# A nanobody against 5-hydroxyisourate hydrolase

The target, a 5-hydroxyisourate hydrolase from Saccharomycetales: MVDPITCHILDTTLGKPASNVIVQLYHVSDTSETAKIQQFAISRTDNDGRIKNWTFDQNNADNEKYGIQGNQWVKLVPGVYKIKFLTGKYFINQNNNRTFFPYVEIIFQVDDPDEHYHIPLLLSNHSYTTYRGS

The starting binder, a 115-residue nanobody: QVQLQESGGGLVQAGGSLRLSCAASGSISRFGEMTWYRQAPGKQREWVATMFPEDITAYASSVEGRFTLSRDNAKNTVYLQMNSLKPEDTAVYYCNLWQRGGYYWGQGTQVTVSS

Structure prediction before any mutation:
Amino acid sequence: MVDPITCHILDTTLGKPASNVIVQLYHVSDTSETAKIQQFAISRTDNDGRIKNWTFDQNNADNEKYGIQGNQWVKLVPGVYKIKFLTGKYFINQNNNRTFFPYVEIIFQVDDPDEHYHIPLLLSNHSYTTYRGS
Amino acid sequence: QVQLQESGGGLVQAGGSLRLSCAASGSISRFGEMTWYRQAPGKQREWVATMFPEDITAYASSVEGRFTLSRDNAKNTVYLQMNSLKPEDTAVYYCNLWQRGGYYWGQGTQVTVSS
């Protein structure tokens, strides 16, 4: 069973899925300048460049607030989220292709908890593109 | 539920062209991803190309410049135009739809490129 938030990373410079990219999920308390941003999940992309399931910190006291019971995401909670892709570790390259994007962060809104939210990332050395997936 | 049907495979001489079709039926999201994969005998499945929402596309380096995705929204169909075919393009080609947290797969269509 896939989690309610997923992602898919394609490396458009090399023309392949971006595997073994570390990706973190955060809850964002609001859209103000003083919003609290708190990580609640982490994973790595598979050989197809996808994350379908996350790992949650069992000791996080706020897990039930995010709809997480044990190591399962049982309910998507409406709110503001951030997904952080550790693209710098992915890009390390010795042929003068320096990392312009040490990481990529995308903040998005979840309004309807019954929908699935999919965050694709088309990633190159010098640009990236995202859009709302399903 | 969603059903996918591939068509357009066959036998073709090197340098030739084929157009594969993947027709989707059922409840189709405009936010879905349609992907072509291929698998040659004795090899792992290989990503070929993905059509994202808004006709944004990405291609494997081995096919870029030779293969082109297009879409007919009225028919819920994605096409893979394959030009300048090479013997190494020989494989079963699979259509995949990712939408609403689920995978849907076609049965595959055989493409054979003879020298």
């Amino acid at each position: 069973m896939v989690d309610p938030i997923t992602c898919h990373i394609l490396d458009t410079t090399l023309g392949k899925p971006a595997s073994n990219v570390i990706v973190q999920l955060y809850h964002v308390s609001d859209t103000s300048e003083t919003a609290k941003i708190q990580q609640f999940a982490i994973s790595r992309t598979d050989n197809d460049g996808r994350i379908k399931n996350w790992t949650f910190d069992q000791n996080n006291a706020d897990n039930e607030k995010y709809g997480i019971q044990g190591n399962q995401w049982v309910k998507l909670v409406p709110g503001v989220y951030k997904i952080k892709f550790l693209t710098g570790k992915y890009f390390i390259n010795q042929n003068n292709n320096r990392t312009f994007f040490p990481y990529v962060e995308i903040i998005f809104q979840v309004d309807d908890p019954d929908e699935h939210y999919h965050i694709p990332l088309l990633l190159s050395n010098h640009s990236y593109t995202t859009y709302r997936g399903s | 539920q969603v059903q996918l049907q591939e068509s357009g495979g066959g036998l073709v001489q090197a340098g030739g062209s084929l157009r594969l079709s993947c027709a989707a039926s059922g409840s189709i999201s405009r936010f879905g991803e349609m992907t072509w994969y291929r698998q040659a005998p004795g090899k792992q499945r290989e990503w070929v190309a993905t059509m994202f929402p808004e006709d944004i596309t990405a291609y494997a380096s081995s096919v870029e410049g030779r293969f082109t995705l297009s879409r007919d929204n009225a028919k819920n169909t994605v096409y893979l135009q394959m030009n300048s075919l090479k013997p190494e393009d020989t494989a079963v080609y699979y259509c995949n739809l990712w939408q609403r947290g689920g995978y849907y797969w076609g049965q595959g269509t055989q493409v054979t490129v003879s020298s």

## The site

The target's strands present a hydrophobic patch (L10, P120, L122) beside H8, H118 and R50. Its loops add D48, K52, H116 and a tail running from Y131 to S134. The nanobody meets this surface with all three CDR loops and part of its framework. Numbering is sequential along each chain, not by an antibody scheme.

Nothing here has been assayed: structures and effects on binding are all model predictions. Each mutant is made from the best design so far, the current lead, and compared with it.

## The target's tail and its surroundings

When you put P to A at position 53 and R to H at position 100 into the binder, predicted affinity holds. In CDR2, A53 still lies against target Y131 and adds a backbone hydrogen bond to it. In CDR3, H100 keeps the main-chain pairing with target S134, but another bond to S134 goes, as does that of binder S29. Gains and losses may cancel.

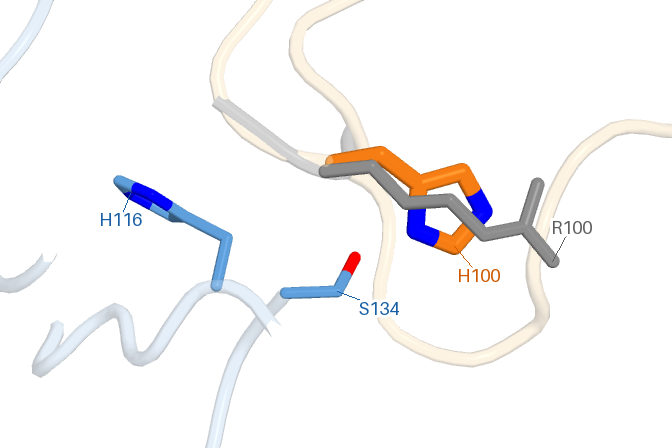
R to H at position 100 near target H116 and S134, with the old side chain gray, the new one orange and target residues blue. These views use one predicted model apiece and draw its polar contacts as dashes; some don't hold up in repeat predictions, and the text doesn't count them.

As I read the predictions, S to L at position 29, F to Y at position 31 and Y to G at position 103 together are a loss for binding. In CDR1, L29 gives up a hydrogen bond to target S134, and Y31 no longer rests along R132, G133 and S134. In CDR3, G103 has no side chain to reach target R50 and K52. Any of these could be responsible.

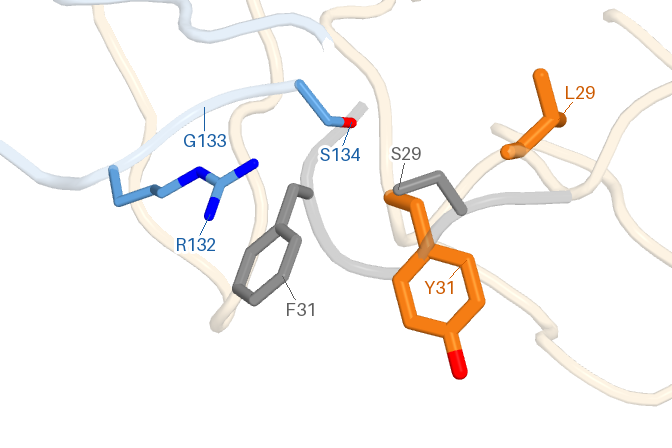
F to Y at position 31 and S to L at position 29, with target R132, G133 and S134.

The mutant with A to S at position 58 and W to F at position 98 is predicted to bind about as well as the current lead. CDR2 position 58 only grazes the target either way. In CDR3, F98 loses tryptophan's hydrogen bond to target H118 and its contact with T6 and K52, but lies against H116 and H118. The smaller ring appears to suffice.

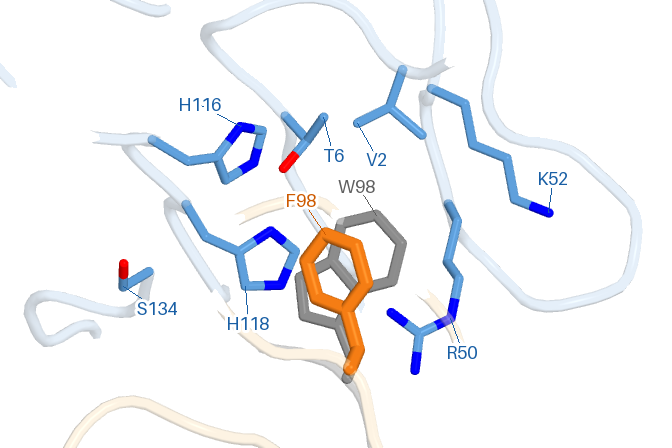
W to F at position 98, with target T6, K52, H116 and H118.

Relative to the current lead, F to P at position 31 and R to L at position 100 make a poorer predicted binder. L100 keeps the main-chain pairing with target S134, but P31 hardly reaches the tail. Proline has no backbone NH and restricts the loop, which may explain why the hydrogen bonds of F31 to S134 vanish.

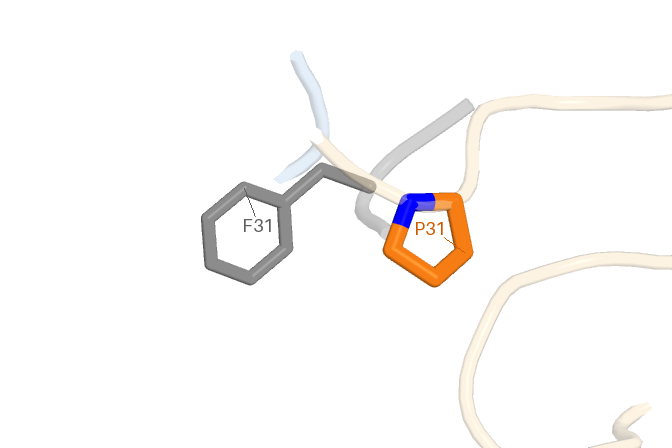
F to P at position 31, with the old binder laid onto the new pose and no target residue near enough to draw.

The computed outcome of F to A at position 31 and R to I at position 100 is a greatly destabilized complex. No reliable binding arrangement emerges, so there are no new contacts to inspect. Both original residues hold target S134, and disturbing them together may release the tail.

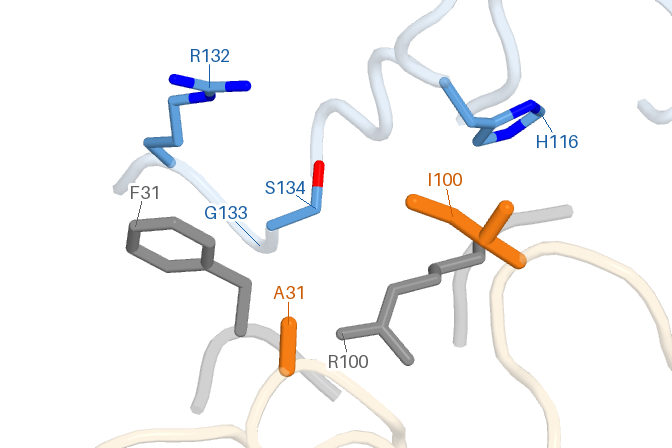
F to A at position 31 and R to I at position 100, with target H116, R132, G133 and S134.

## The strand face

Against the target, E to A at position 33 and I to E at position 56 make for a far worse predicted binder, whose placement is uncertain. In CDR1, E33 forms a salt bridge with target R50 and hydrogen bonds with H8 and H118, none of which alanine's side chain can supply. The other swap brings a charge to CDR2 near hydrophobic target L122, so it may share the blame.

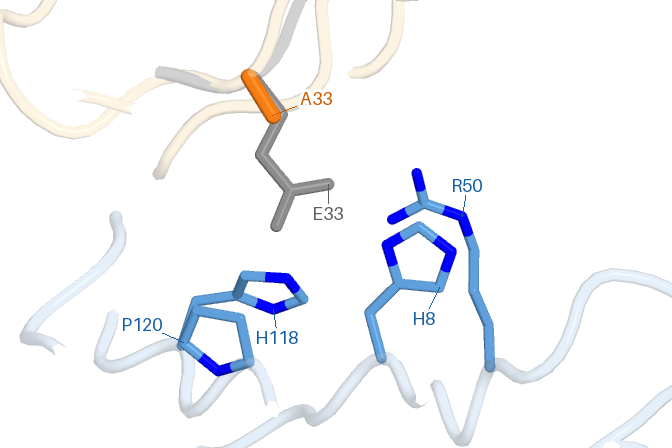
E to A at position 33, laid onto the earlier design's pose, with target H8, R50 and H118.

When you put in F to G at position 31, F to D at position 52 and R to L at position 100, predicted affinity falls steeply. The model settles on no dependable complex. In CDR2, F52 covers target L10, P120, L122 and Y131, a surface ill suited to aspartate, which is costly to strip of water. The other swaps alter both supports of the tail, so the causes cannot be separated.

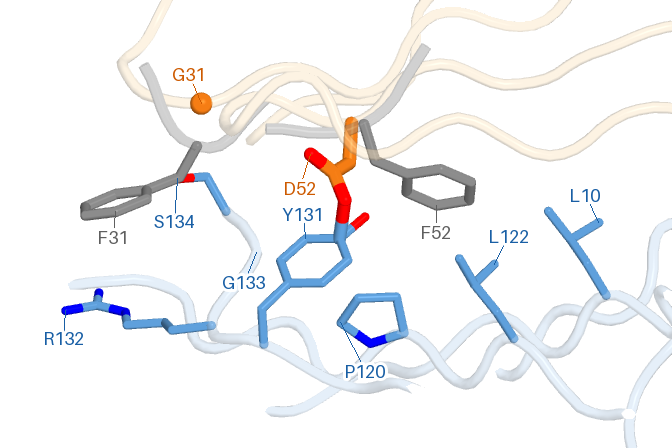
F to D at position 52 and F to G at position 31, with target L10, P120, L122 and Y131 to S134.

By my reading of the model, W to L at position 98 with G to A at position 101 is a loss for binding. L98 retains only target H118, suggesting that leucine covers this spot less well than a ring. In CDR3, A101 touches target H116 but loses glycine's backbone hydrogen bond to it. Binder R45 gains a salt bridge with target D48 as binder Y37 loses its hydrogen bond there.

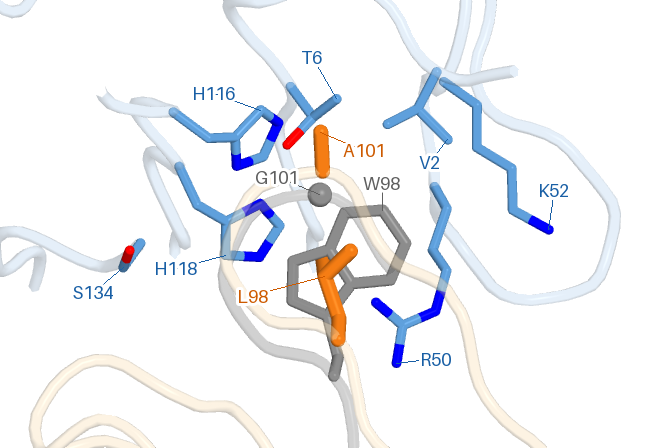
W to L at position 98 and G to A at position 101, with target T6, K52, H116 and H118.

The mutant carrying T to I at position 50 and Y to F at position 103 is predicted to be much less able to bind. Its position on the target is unresolved. F103 lacks the hydroxyl that probably bonds to target R50, and isoleucine may crowd a CDR2 spot where threonine just brushes target L10. The old contacts do little to explain so large a drop.

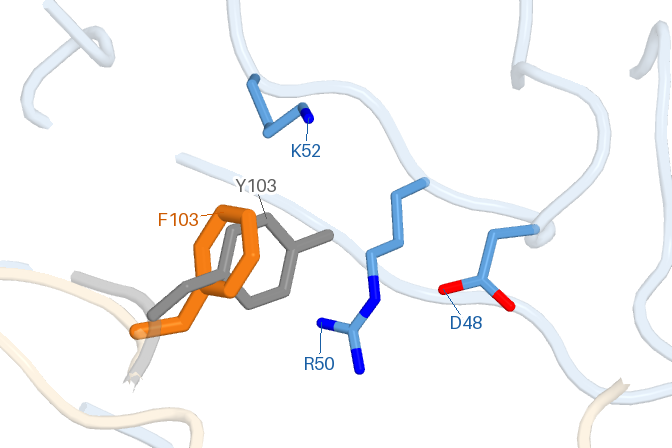
Y to F at position 103, laid onto the earlier design's pose, with target D48, R50 and K52.

## The edges around CDR3

Compared with the current lead, W to L at position 98, Q to T at position 99 and R to Y at position 100 give a poorer modelled binder. L98 again touches only target H118, and T99 makes no lasting contact. Y100 rests on target H116 instead of pairing with S134, while binder F31 slips off target R132 and G133. New contacts with target R50 and D48 apparently fail to compensate.

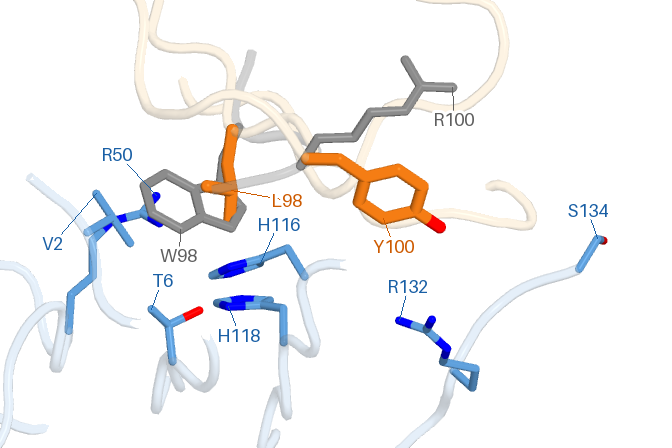
W to L at position 98 and R to Y at position 100, with target H116, H118 and S134.

The predicted outcome of S to Y at position 29, T to E at position 35 and G to S at position 101 is a less stable complex. In CDR1, E35 gains a salt bridge with target R50, but Y29 loses the bond to S134, and S101 the backbone bond to H116. An added ion pair does not guarantee a net gain.

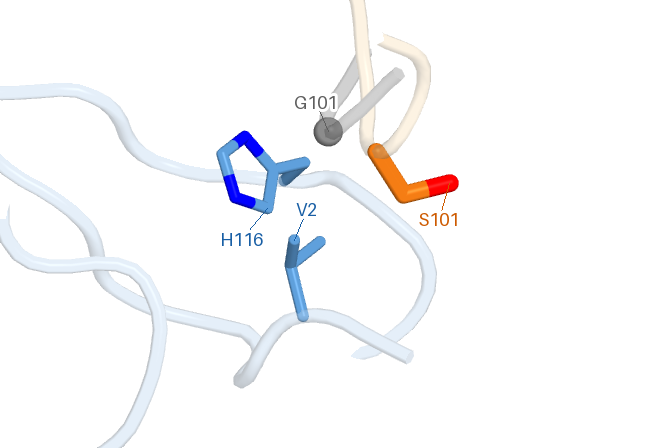
G to S at position 101, with target V2 and H116.

Against the target, Y to H at position 59 and G to N at position 101 make for a worse binder in the model. CDR2 position 59 only skims target G15, before and after. N101 leans on target V2 and H116 but, like alanine and serine, loses the backbone bond to H116. Glycine may permit a loop shape that side chains disfavor.

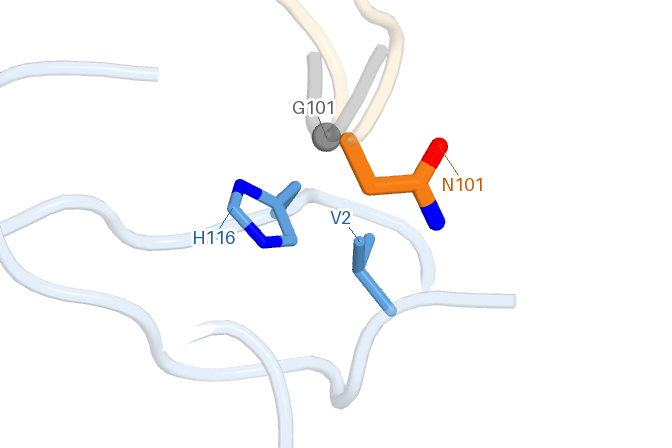
G to N at position 101, with target V2 and H116.

When you put in S to D at position 29, W to F at position 98 and Y to E at position 103, predicted affinity rises. This mutant becomes the current lead. D29 keeps the bond to target S134, F98 lies on T6 and H118, and E103 trades tyrosine's contacts for a salt bridge with K52. That charge match is a plausible contributor, though it is not isolated. Binder R45 also pairs with target D48, as it does in several weaker mutants.

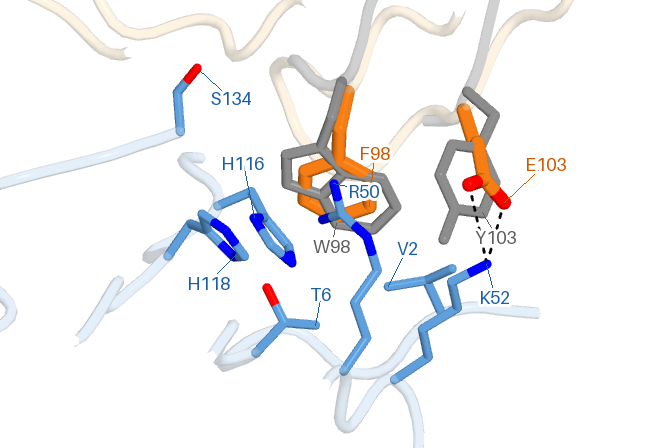
W to F at position 98 and Y to E at position 103, with target T6, R50, K52 and H118.

## From the tail to the hydrophobic patch

As I see the predictions, F to I at position 31 with R to K at position 100 is a heavy loss for binding. I31 has no stable contact with the target. K100 keeps the positive charge, but leaves target S134 for H116 and the backbone of D114. Binder D29 also releases S134, so the tail's end seems to lose its support.

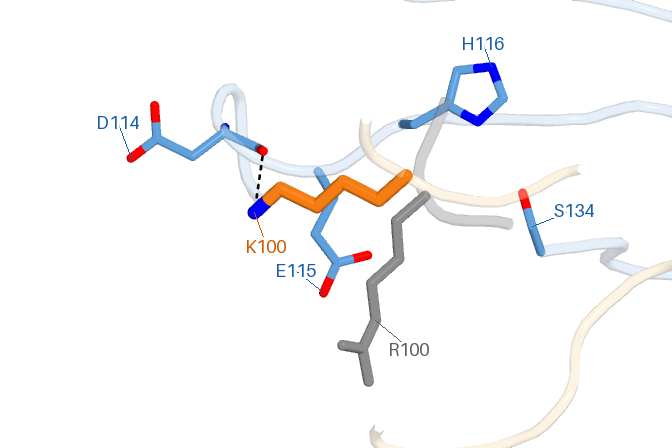
R to K at position 100, with target D114, H116 and S134.

The mutant with F to R at position 31 and P to A at position 53 is predicted to be better able to bind, and becomes the current lead. R31 lies along target R132, G133 and S134 despite the like charge of R132; its long side chain may stand in for the ring. Where P53 only grazes target R132, A53 rests on Y131 and bonds to it through the backbone. A53 appeared earlier without a net gain, but in different company, so neither swap earns sole credit.

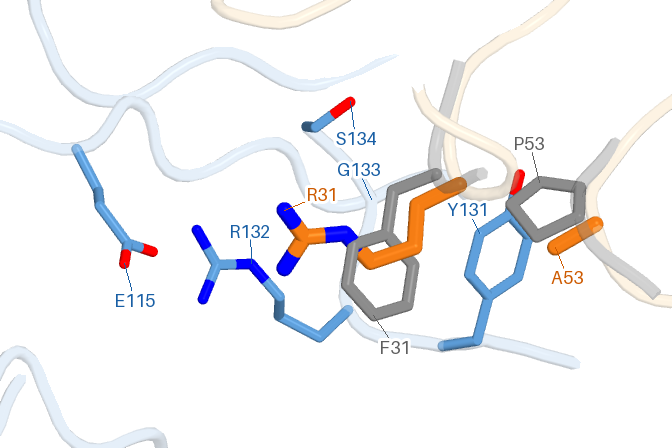
F to R at position 31 and P to A at position 53, with target Y131, R132, G133 and S134.

Relative to the current lead, E to F at position 54 and R to H at position 100 give a roughly equivalent predicted binder. In CDR2, E54 has no lasting target contact, whereas F54 sits against Y131. H100 again keeps the main-chain pairing with target S134 but drops another bond to it, and binder D29 lets go too. These effects may offset each other.

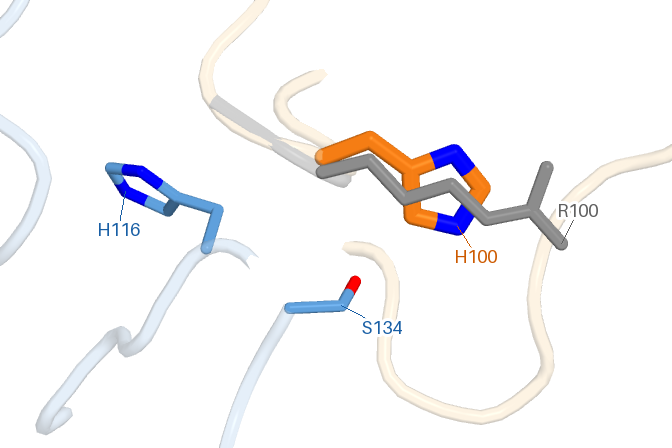
R to H at position 100, with target H116 and S134.

The computed outcome of E to F at position 54 and A to K at position 58 is a more stable complex, and both swaps are kept. F54 again meets target Y131. K58 reaches across target L10 and T12, which alanine scarcely engages, presumably using its hydrocarbon stem. Binder R31 gains a bond to the backbone of target G133. Either K58 or the retention of R100 could explain the difference from the preceding mutant.

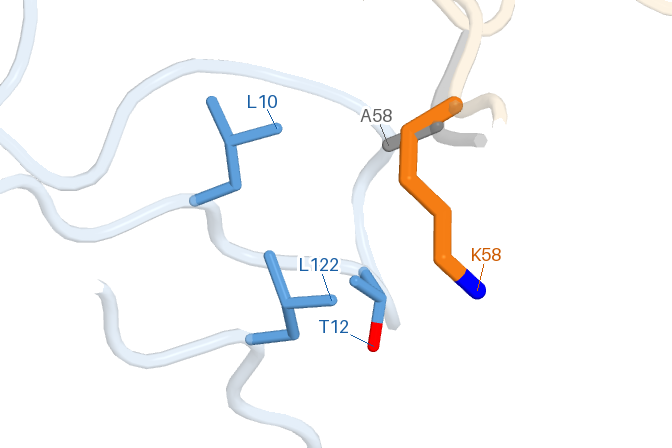
A to K at position 58, with target L10, T12 and L122.

## The assembled interface

This mutant is the best overall, with a confidently modelled interface and far better predicted binding than the start. It carries D29, R31, A53, F54, K58, F98 and E103.

Its sequence: QVQLQESGGGLVQAGGSLRLSCAASGSIDRRGEMTWYRQAPGKQREWVATMFAFDITKYASSVEGRFTLSRDNAKNTVYLQMNSLKPEDTAVYYCNLFQRGGEYWGQGTQVTVSS

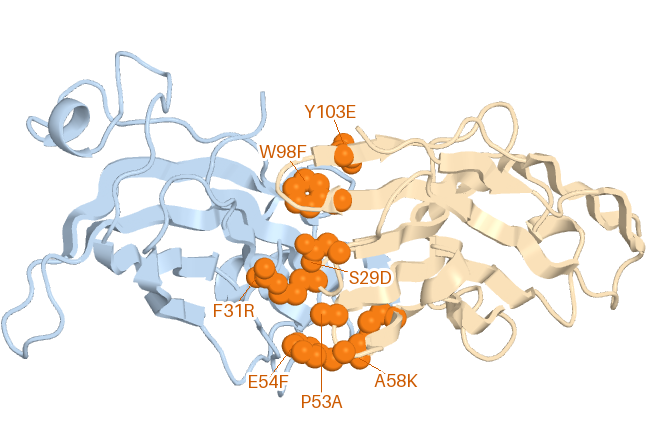
The whole final complex, with the target pale blue, the binder pale orange and side chains that differ from the start as orange spheres.

## What this target wants

The predictions favor hydrophobic cover beside matched charges. Binder F52 and the stem of K58 cover the target's L10 region, while framework W47, never varied, spans L10 and G15 to P17. A ring at binder position 98 suits target H118. The acidic binder residues E33 and E103 meet target R50 and K52, and framework R45 meets D48.

Along the target's tail, the model favors arginine or phenylalanine at binder position 31, arginine or histidine at 100, and A53 and F54 against target Y131. The bond from binder position 29 to target S134 appears dispensable, since the best design lacks it.

The predictions argue against replacing binder G101, removing the acid at 33, or placing aspartate at 52 or leucine at 98. They also disfavor glycine, alanine, proline, isoleucine and tyrosine at 31. Every swap comes with at least one other, so these preferences remain inferences from combinations.